Substitutions in a nanobody against a Shewanella NTF2 family protein

The starting design is a 125-residue nanobody with no settled predicted position on its target, a nuclear transport factor 2 (NTF2) family protein from Shewanella. Nobody has measured binding here; every structure and effect described comes from computational prediction.

Target sequence: MVALPRVIQQYFKAVNQRDMSLFNTCMAADIQVQDEGETHQGIANVQAWQQASIARYQHRCHGISWRQQQTLWYVDTVVTGEFSASPLTLTIVFTLAQQLITQMEFR

Starting nanobody: QVQLQESGGGLVQAGGSLRLSCAASGGTSSILIMGWFRQAPGKEREFVAASLWNDDYTYYADSVRGRFTISRDNAKNTVYLEMNSLKPEDTAVYYCAALARVRTPSGDYKLKYFWGQGTQVTVSS

Folding the sequences together gives this model.
Amino acid sequence: MVALPRVIQQYFKAVNQRDMSLFNTCMAADIQVQDEGETHQGIANVQAWQQASIARYQHRCHGISWRQQQTLWYVDTVVTGEFSASPLTLTIVFTLAQQLITQMEFR
Amino acid sequence: QVQLQESGGGLVQAGGSLRLSCAASGGTSSILIMGWFRQAPGKEREFVAASLWNDDYTYYADSVRGRFTISRDNAKNTVYLEMNSLKPEDTAVYYCAALARVRTPSGDYKLKYFWGQGTQVTVSS
């Protein structure tokens, strides 16, 4: 299994440590997040989404298996938190450019 | 391909302790998570505890947090559940579960759960 890119490792660390400064360093300025049927565009909206998600779910995330297809990284992730479906396994699809995350889709 | 065998169930009085074991065989290099679910009579199967296979992360259902401890021995392909301060509400068939990566005919992969046959735990008052 290929090594997971450092920026994705730092993203998981930032989520789990509630570290918004580290979170921001992982993101391209034009970051787009697709989660729960909604799209969040741009760093300010994505920061708000992440903070609201943490407040709502108190979640932690752990990548358990991954594969790469061109610039896309498919990361199977266990999510635990304060929600009825926990523990949940889902796939996060990261698009990377210049060692930054430009898109995340929660599938 | 992954096969799971539980052991360690039995009858115990409330407040007592039991230790469950689950040994995995067949395709064990593909295991990502091992853990435990349980099913009481007339209820749906519910999550109890799990351990990531390649990470020190463990997680628990709220109803057992602080009383149950999951641990693993990767060399033996085995996961353990130490159950302390047992309550009558813990009475159930306990199933070992493994989440593993399996290959599809196209060469991609998917995640699949594999289950043991279950071991009965009965906690008397």

Each round makes one or two substitutions in the best design so far, the incumbent. Residues are numbered sequentially along each chain, not by an antibody scheme, and CDR1, CDR2 and CDR3 are the nanobody's variable loops.

The first round evaluates A100V/V102I in CDR3, and this binder is predicted to bind more strongly than the starting design. Both side chains grow a little, yet neither V100 nor I102 keeps a steady contact with the target, so their contacts do not explain the gain. They may influence the shape of the loop. The pair is carried forward.

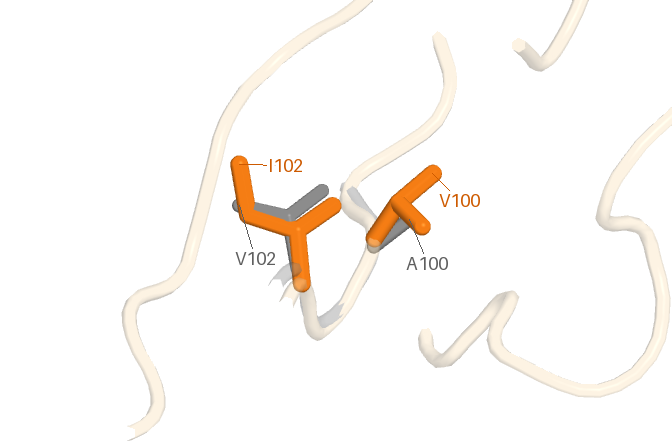
A100V/V102I, with no target residue near enough to draw; in the close-ups, old side chains are gray, new ones orange and target residues blue. Throughout, dashed lines are the polar contacts of just the one model drawn; the text goes by what most predictions agree on, which may be fewer bonds.

With Y57N/L111I, modeling suggests that the binder loses much of its affinity. In the incumbent, Y57 of CDR2 rests against target H62 and hydrogen-bonds to target T80, while L111 of CDR3 lies against target D76. The variant cannot be placed reliably. Asparagine lacks tyrosine's ring and reach, and isoleucine branches closer to the backbone than leucine, so either could be responsible. Both are dropped.

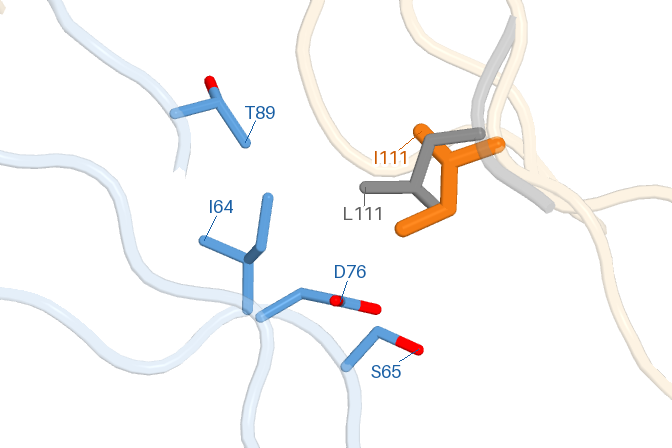
L111I, laid onto the incumbent's pose, with target I64, S65, D76 and T89.

Under D55G/I102V, predicted affinity goes down sharply. Neither D55 in CDR2 nor I102 touches the target consistently, so contacts do not explain why the variant has no convincing pose. Glycine may loosen CDR2, or the return to valine may undo something useful from the first round. The incumbent stays.

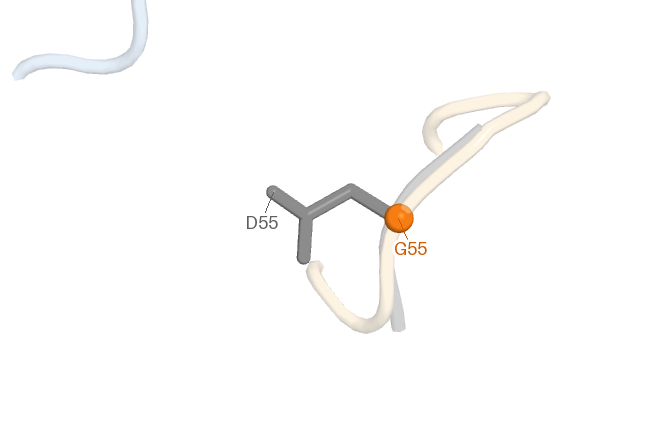
D55G, laid onto the incumbent's pose, with no target residue near enough to draw.

For R103P in CDR3, predicted binding is higher. Neither the arginine nor the proline holds on to the target, but contacts appear further along the loop: binder D108 now meets target R67 in a salt bridge, and binder Y109 gains a hydrogen bond to target S65. Proline restricts the backbone, which plausibly holds CDR3 in a shape that presents these side chains. P103 joins the incumbent.

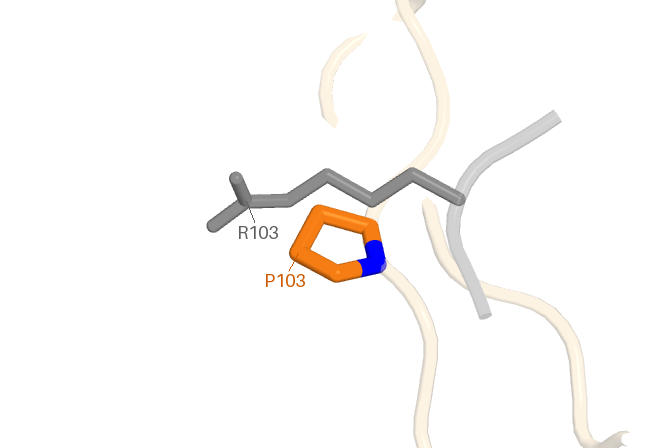
R103P, with no target residue near enough to draw.

What D108E/Y109K produces is far weaker predicted binding. The incumbent's Y109 lies across target S65, W66 and R67 and hydrogen-bonds to target S65 and D76, next to the salt bridge made by D108. The variant finds no dependable position and is set aside. Glutamate keeps the charge but lengthens its reach, while lysine trades a flat ring for a positive charge near target R67. Either could disturb the fit.

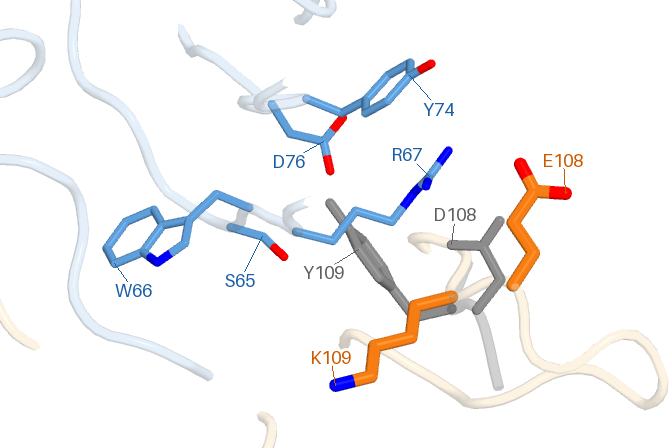
D108E/Y109K, laid onto the incumbent's pose, with target S65, W66, R67, Y74 and D76.

Round six evaluates L99W in CDR3, and this binder is expected to bind far more weakly than the incumbent. L99 only grazes target I64, and with tryptophan there the model cannot place the nanobody confidently. A light contact need not mean spare room: the bulky ring may crowd the interface or the nanobody's own loop. Leucine stays.

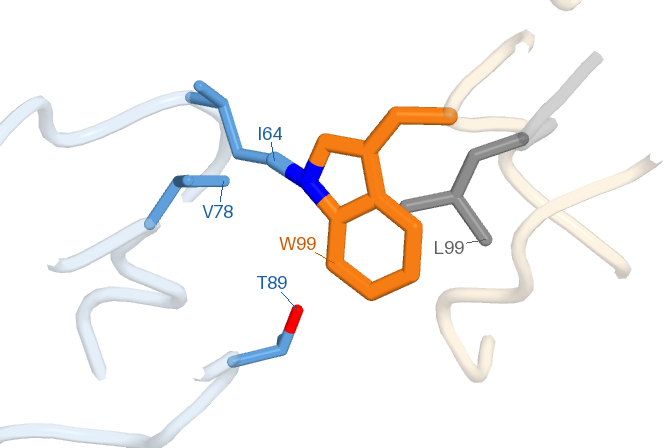
L99W, with target I64, V78 and T89.

Upon Y57H/R101N, modeling suggests a large loss of affinity. Binder Y57 had been engaging target H62 and T80, while R101 in CDR3 leaned on target M1 and hydrogen-bonded to target S65. The variant has no clear pose and is discarded. Both replacements can form hydrogen bonds, but they are shorter and may not reach the same partners. Their effects cannot be separated here.

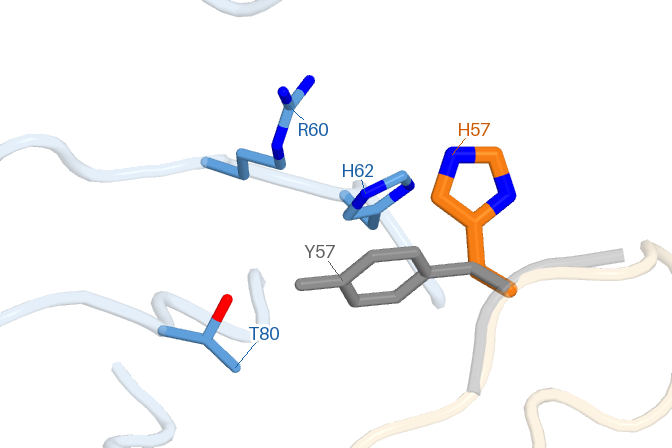
Y57H, laid onto the incumbent's pose, with target R60, H62 and T80.

Under Y109T, computed affinity falls steeply. This time the tyrosine changes alone, and that is enough to leave the pose uncertain. Threonine retains a hydroxyl, but is probably too small to cover target S65, W66 and R67 while also reaching target D76. The incumbent keeps Y109.

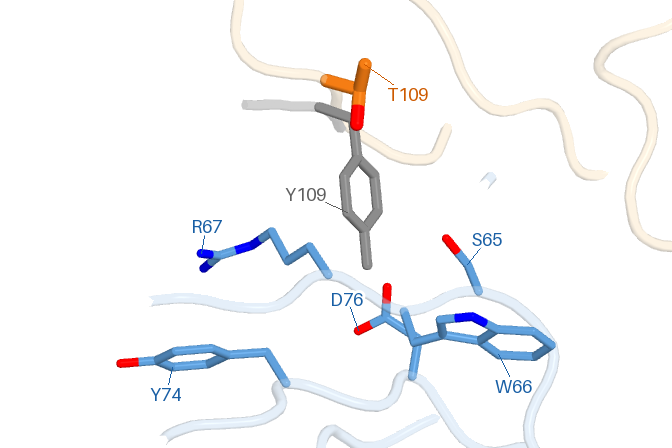
Y109T, with target S65, W66, R67, Y74 and D76.

For L52Y in CDR2, predicted binding is much lower. L52 sits against target H62, whereas the tyrosine variant has no reliable placement. Binder Y57 already leans on that histidine, so there may be too little room for another large, rigid ring. Leucine is retained.

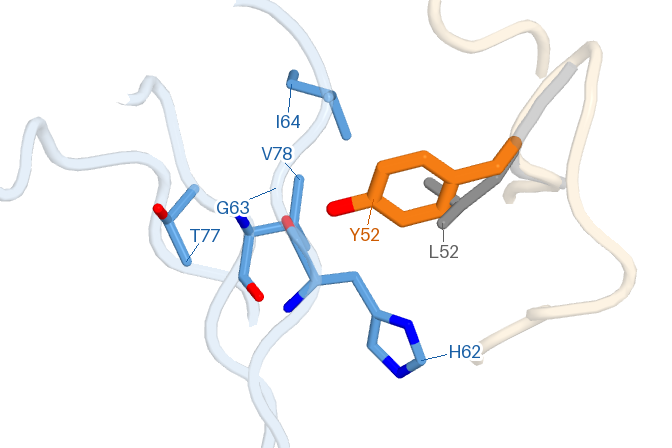
L52Y, laid onto the incumbent's pose, with target H62, G63, I64, T77 and V78.

What I33A/Y109E produces in the model is much weaker binding. I33 in CDR1 makes a hydrophobic contact with target I64, and binder Y109 covers the target strand from S65 to R67. The variant no longer settles on the target and is dropped. Alanine removes nonpolar surface, and glutamate swaps the ring for a negative charge near target D76. Since replacing Y109 alone is already costly, this says little about I33.

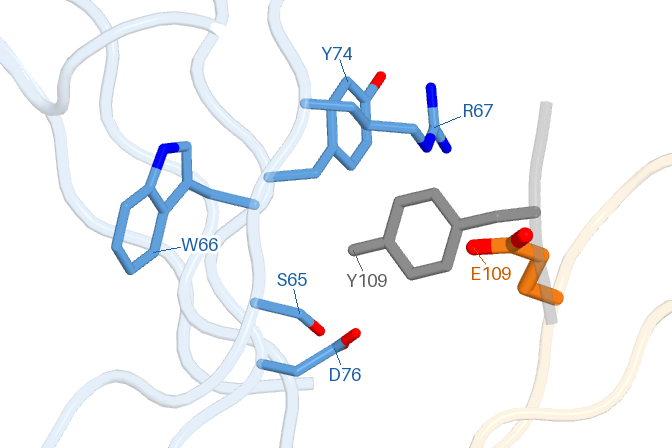
Y109E, with target S65, W66, R67, Y74 and D76.

Round eleven evaluates D55I/T104I, and this binder is predicted to bind far more strongly than the incumbent. D55 had only been brushing target H62, whereas I55 packs against it. Position 104 in CDR3 has no lasting target contact with either side chain. Elsewhere in CDR2, Y59 leaves target V78, settles against target S86, and hydrogen-bonds to both that serine and the backbone of target G81.

A nonpolar side chain may suit the histidine ring better and help seat CDR2, though the round does not isolate either substitution. Both enter the incumbent.

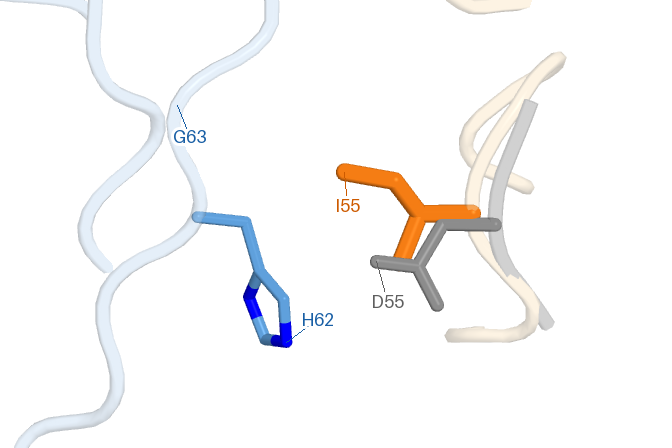
D55I, with target H62 and G63.

With Y57Q, modeling suggests that the binder loses a great deal of affinity. Y57 now lies against target R60 as well as H62 and still hydrogen-bonds to target T80. Glutamine offers a polar tip but no ring, and the variant's position becomes uncertain. Hydrogen-bonding ability alone seems insufficient here, and tyrosine stays.

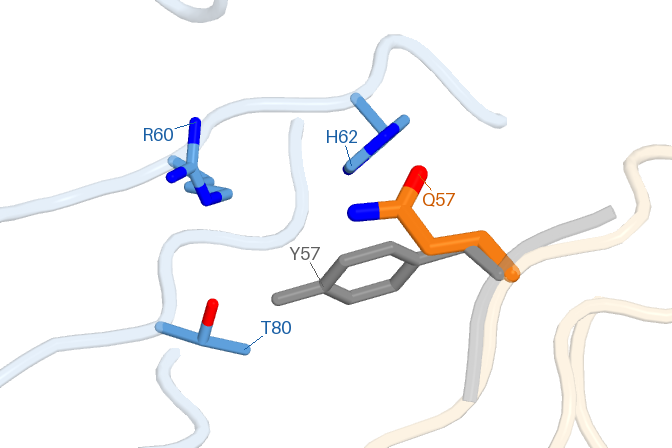
Y57Q, laid onto the incumbent's pose, with target R60, H62 and T80.

Under D108E/L111F, expected affinity drops a long way. The incumbent pairs D108 with target R67 and rests L111 on target D76, while the variant has no trustworthy pose. Both substitutions preserve the general chemistry but add size, which may overfill a close fit. Neither has been tested alone, so the cause remains open, and neither is kept.

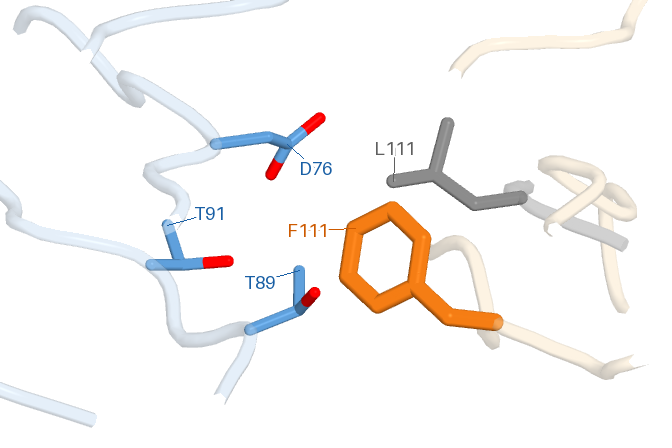
L111F, with target D76, T89 and T91.

For Y57F, predicted binding is about steady. Removing the hydroxyl removes the hydrogen bond to target T80, and the contact with target R60 also goes, but F57 lies against target H62 and T80. Set beside the glutamine result, this suggests that the aromatic ring matters more than the hydrogen bond. With no clear gain, the incumbent keeps Y57.

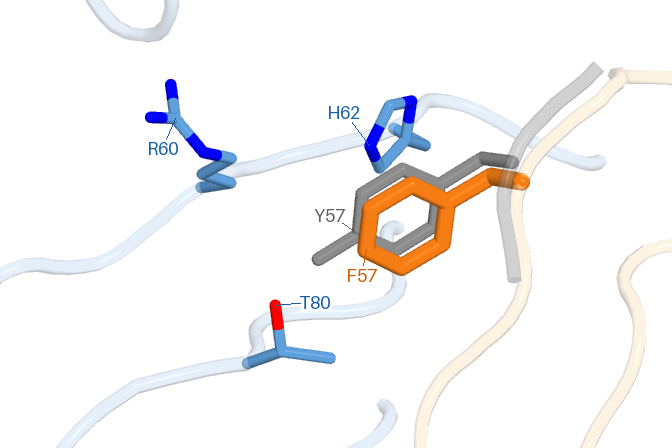
Y57F, with target R60, H62 and T80.

What L99K/I104T produces is weaker predicted binding. L99 had been just touching target I64 and T89, and K99 forms a hydrogen bond to that threonine. The restored binder T104, like I104, has no steady target contact. Binder R101 regains a contact with target M1, but binder Y59 loses its hydrogen bond to the backbone of target G81.

New contacts evidently do not guarantee a better prediction. Partly burying lysine's charge may carry a cost, or I104 may have been helping indirectly. The incumbent is unchanged.

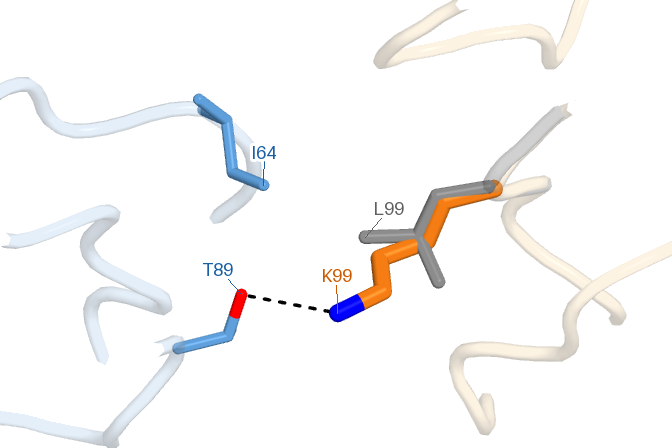
L99K, with target I64 and T89.

Round sixteen evaluates L32E/L111V, and this binder is predicted to bind far more weakly than the incumbent. L32 in CDR1 nestles against target I64 and S65, and binder L111 against target D76. The variant cannot be positioned with confidence. Glutamate would bring a charge beside the nonpolar target I64, and valine may fall short of target D76, so either could explain the loss. Both leucines stay.

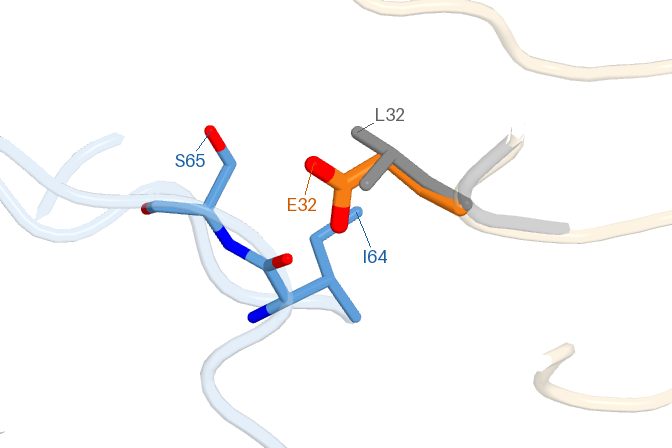
L32E, laid onto the incumbent's pose, with target I64 and S65.

The best design overall is the one from round eleven, carrying D55I/A100V/V102I/R103P/T104I. It has a confidently modeled interface and is predicted to bind far more strongly than the start.

Final nanobody: QVQLQESGGGLVQAGGSLRLSCAASGGTSSILIMGWFRQAPGKEREFVAASLWNIDYTYYADSVRGRFTISRDNAKNTVYLEMNSLKPEDTAVYYCAALVRIPIPSGDYKLKYFWGQGTQVTVSS

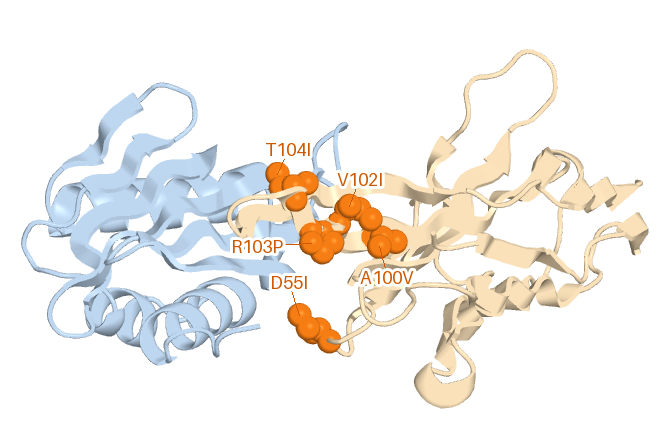
The whole final complex, with the target pale blue, the binder pale orange and the side chains that differ from the start as orange spheres.

Against this target, the predictions favor aromatic rings and moderately sized nonpolar side chains laid over its strands. Around target H62, that means a ring at binder position 57, either tyrosine or phenylalanine, accompanied by L52 and I55. Binder L32, I33 and L52 cover target I64. Binder Y59 reaches target T80 and the loop residues G81, S86 and P87, and the nanobody's framework F47 also touches that proline. Y59 and F47 are never varied, so their roles rest on the modeled structure alone.

In CDR3, the predictions favor Y109, whose ring spans target S65 to R67 and which hydrogen-bonds to target S65, D76 and the backbone of W66. Around it, binder D108 supplies a negative charge for target R67, binder R101 a long hydrogen-bond donor for target S65, and binder L111 packing against target D76, although these are only ever changed in pairs of substitutions. Positions without steady target contact count too: P103 and the V100/I102 pair each improve the prediction, perhaps by shaping the loop.

The predictions argue against removing the ring at binder position 57 or 109, and against putting a large aromatic in place of L52 or L99. More tentatively, since the evidence comes from paired substitutions, they disfavor a charge at binder position 32 or 99 and changes of size or branching at 108 and 111.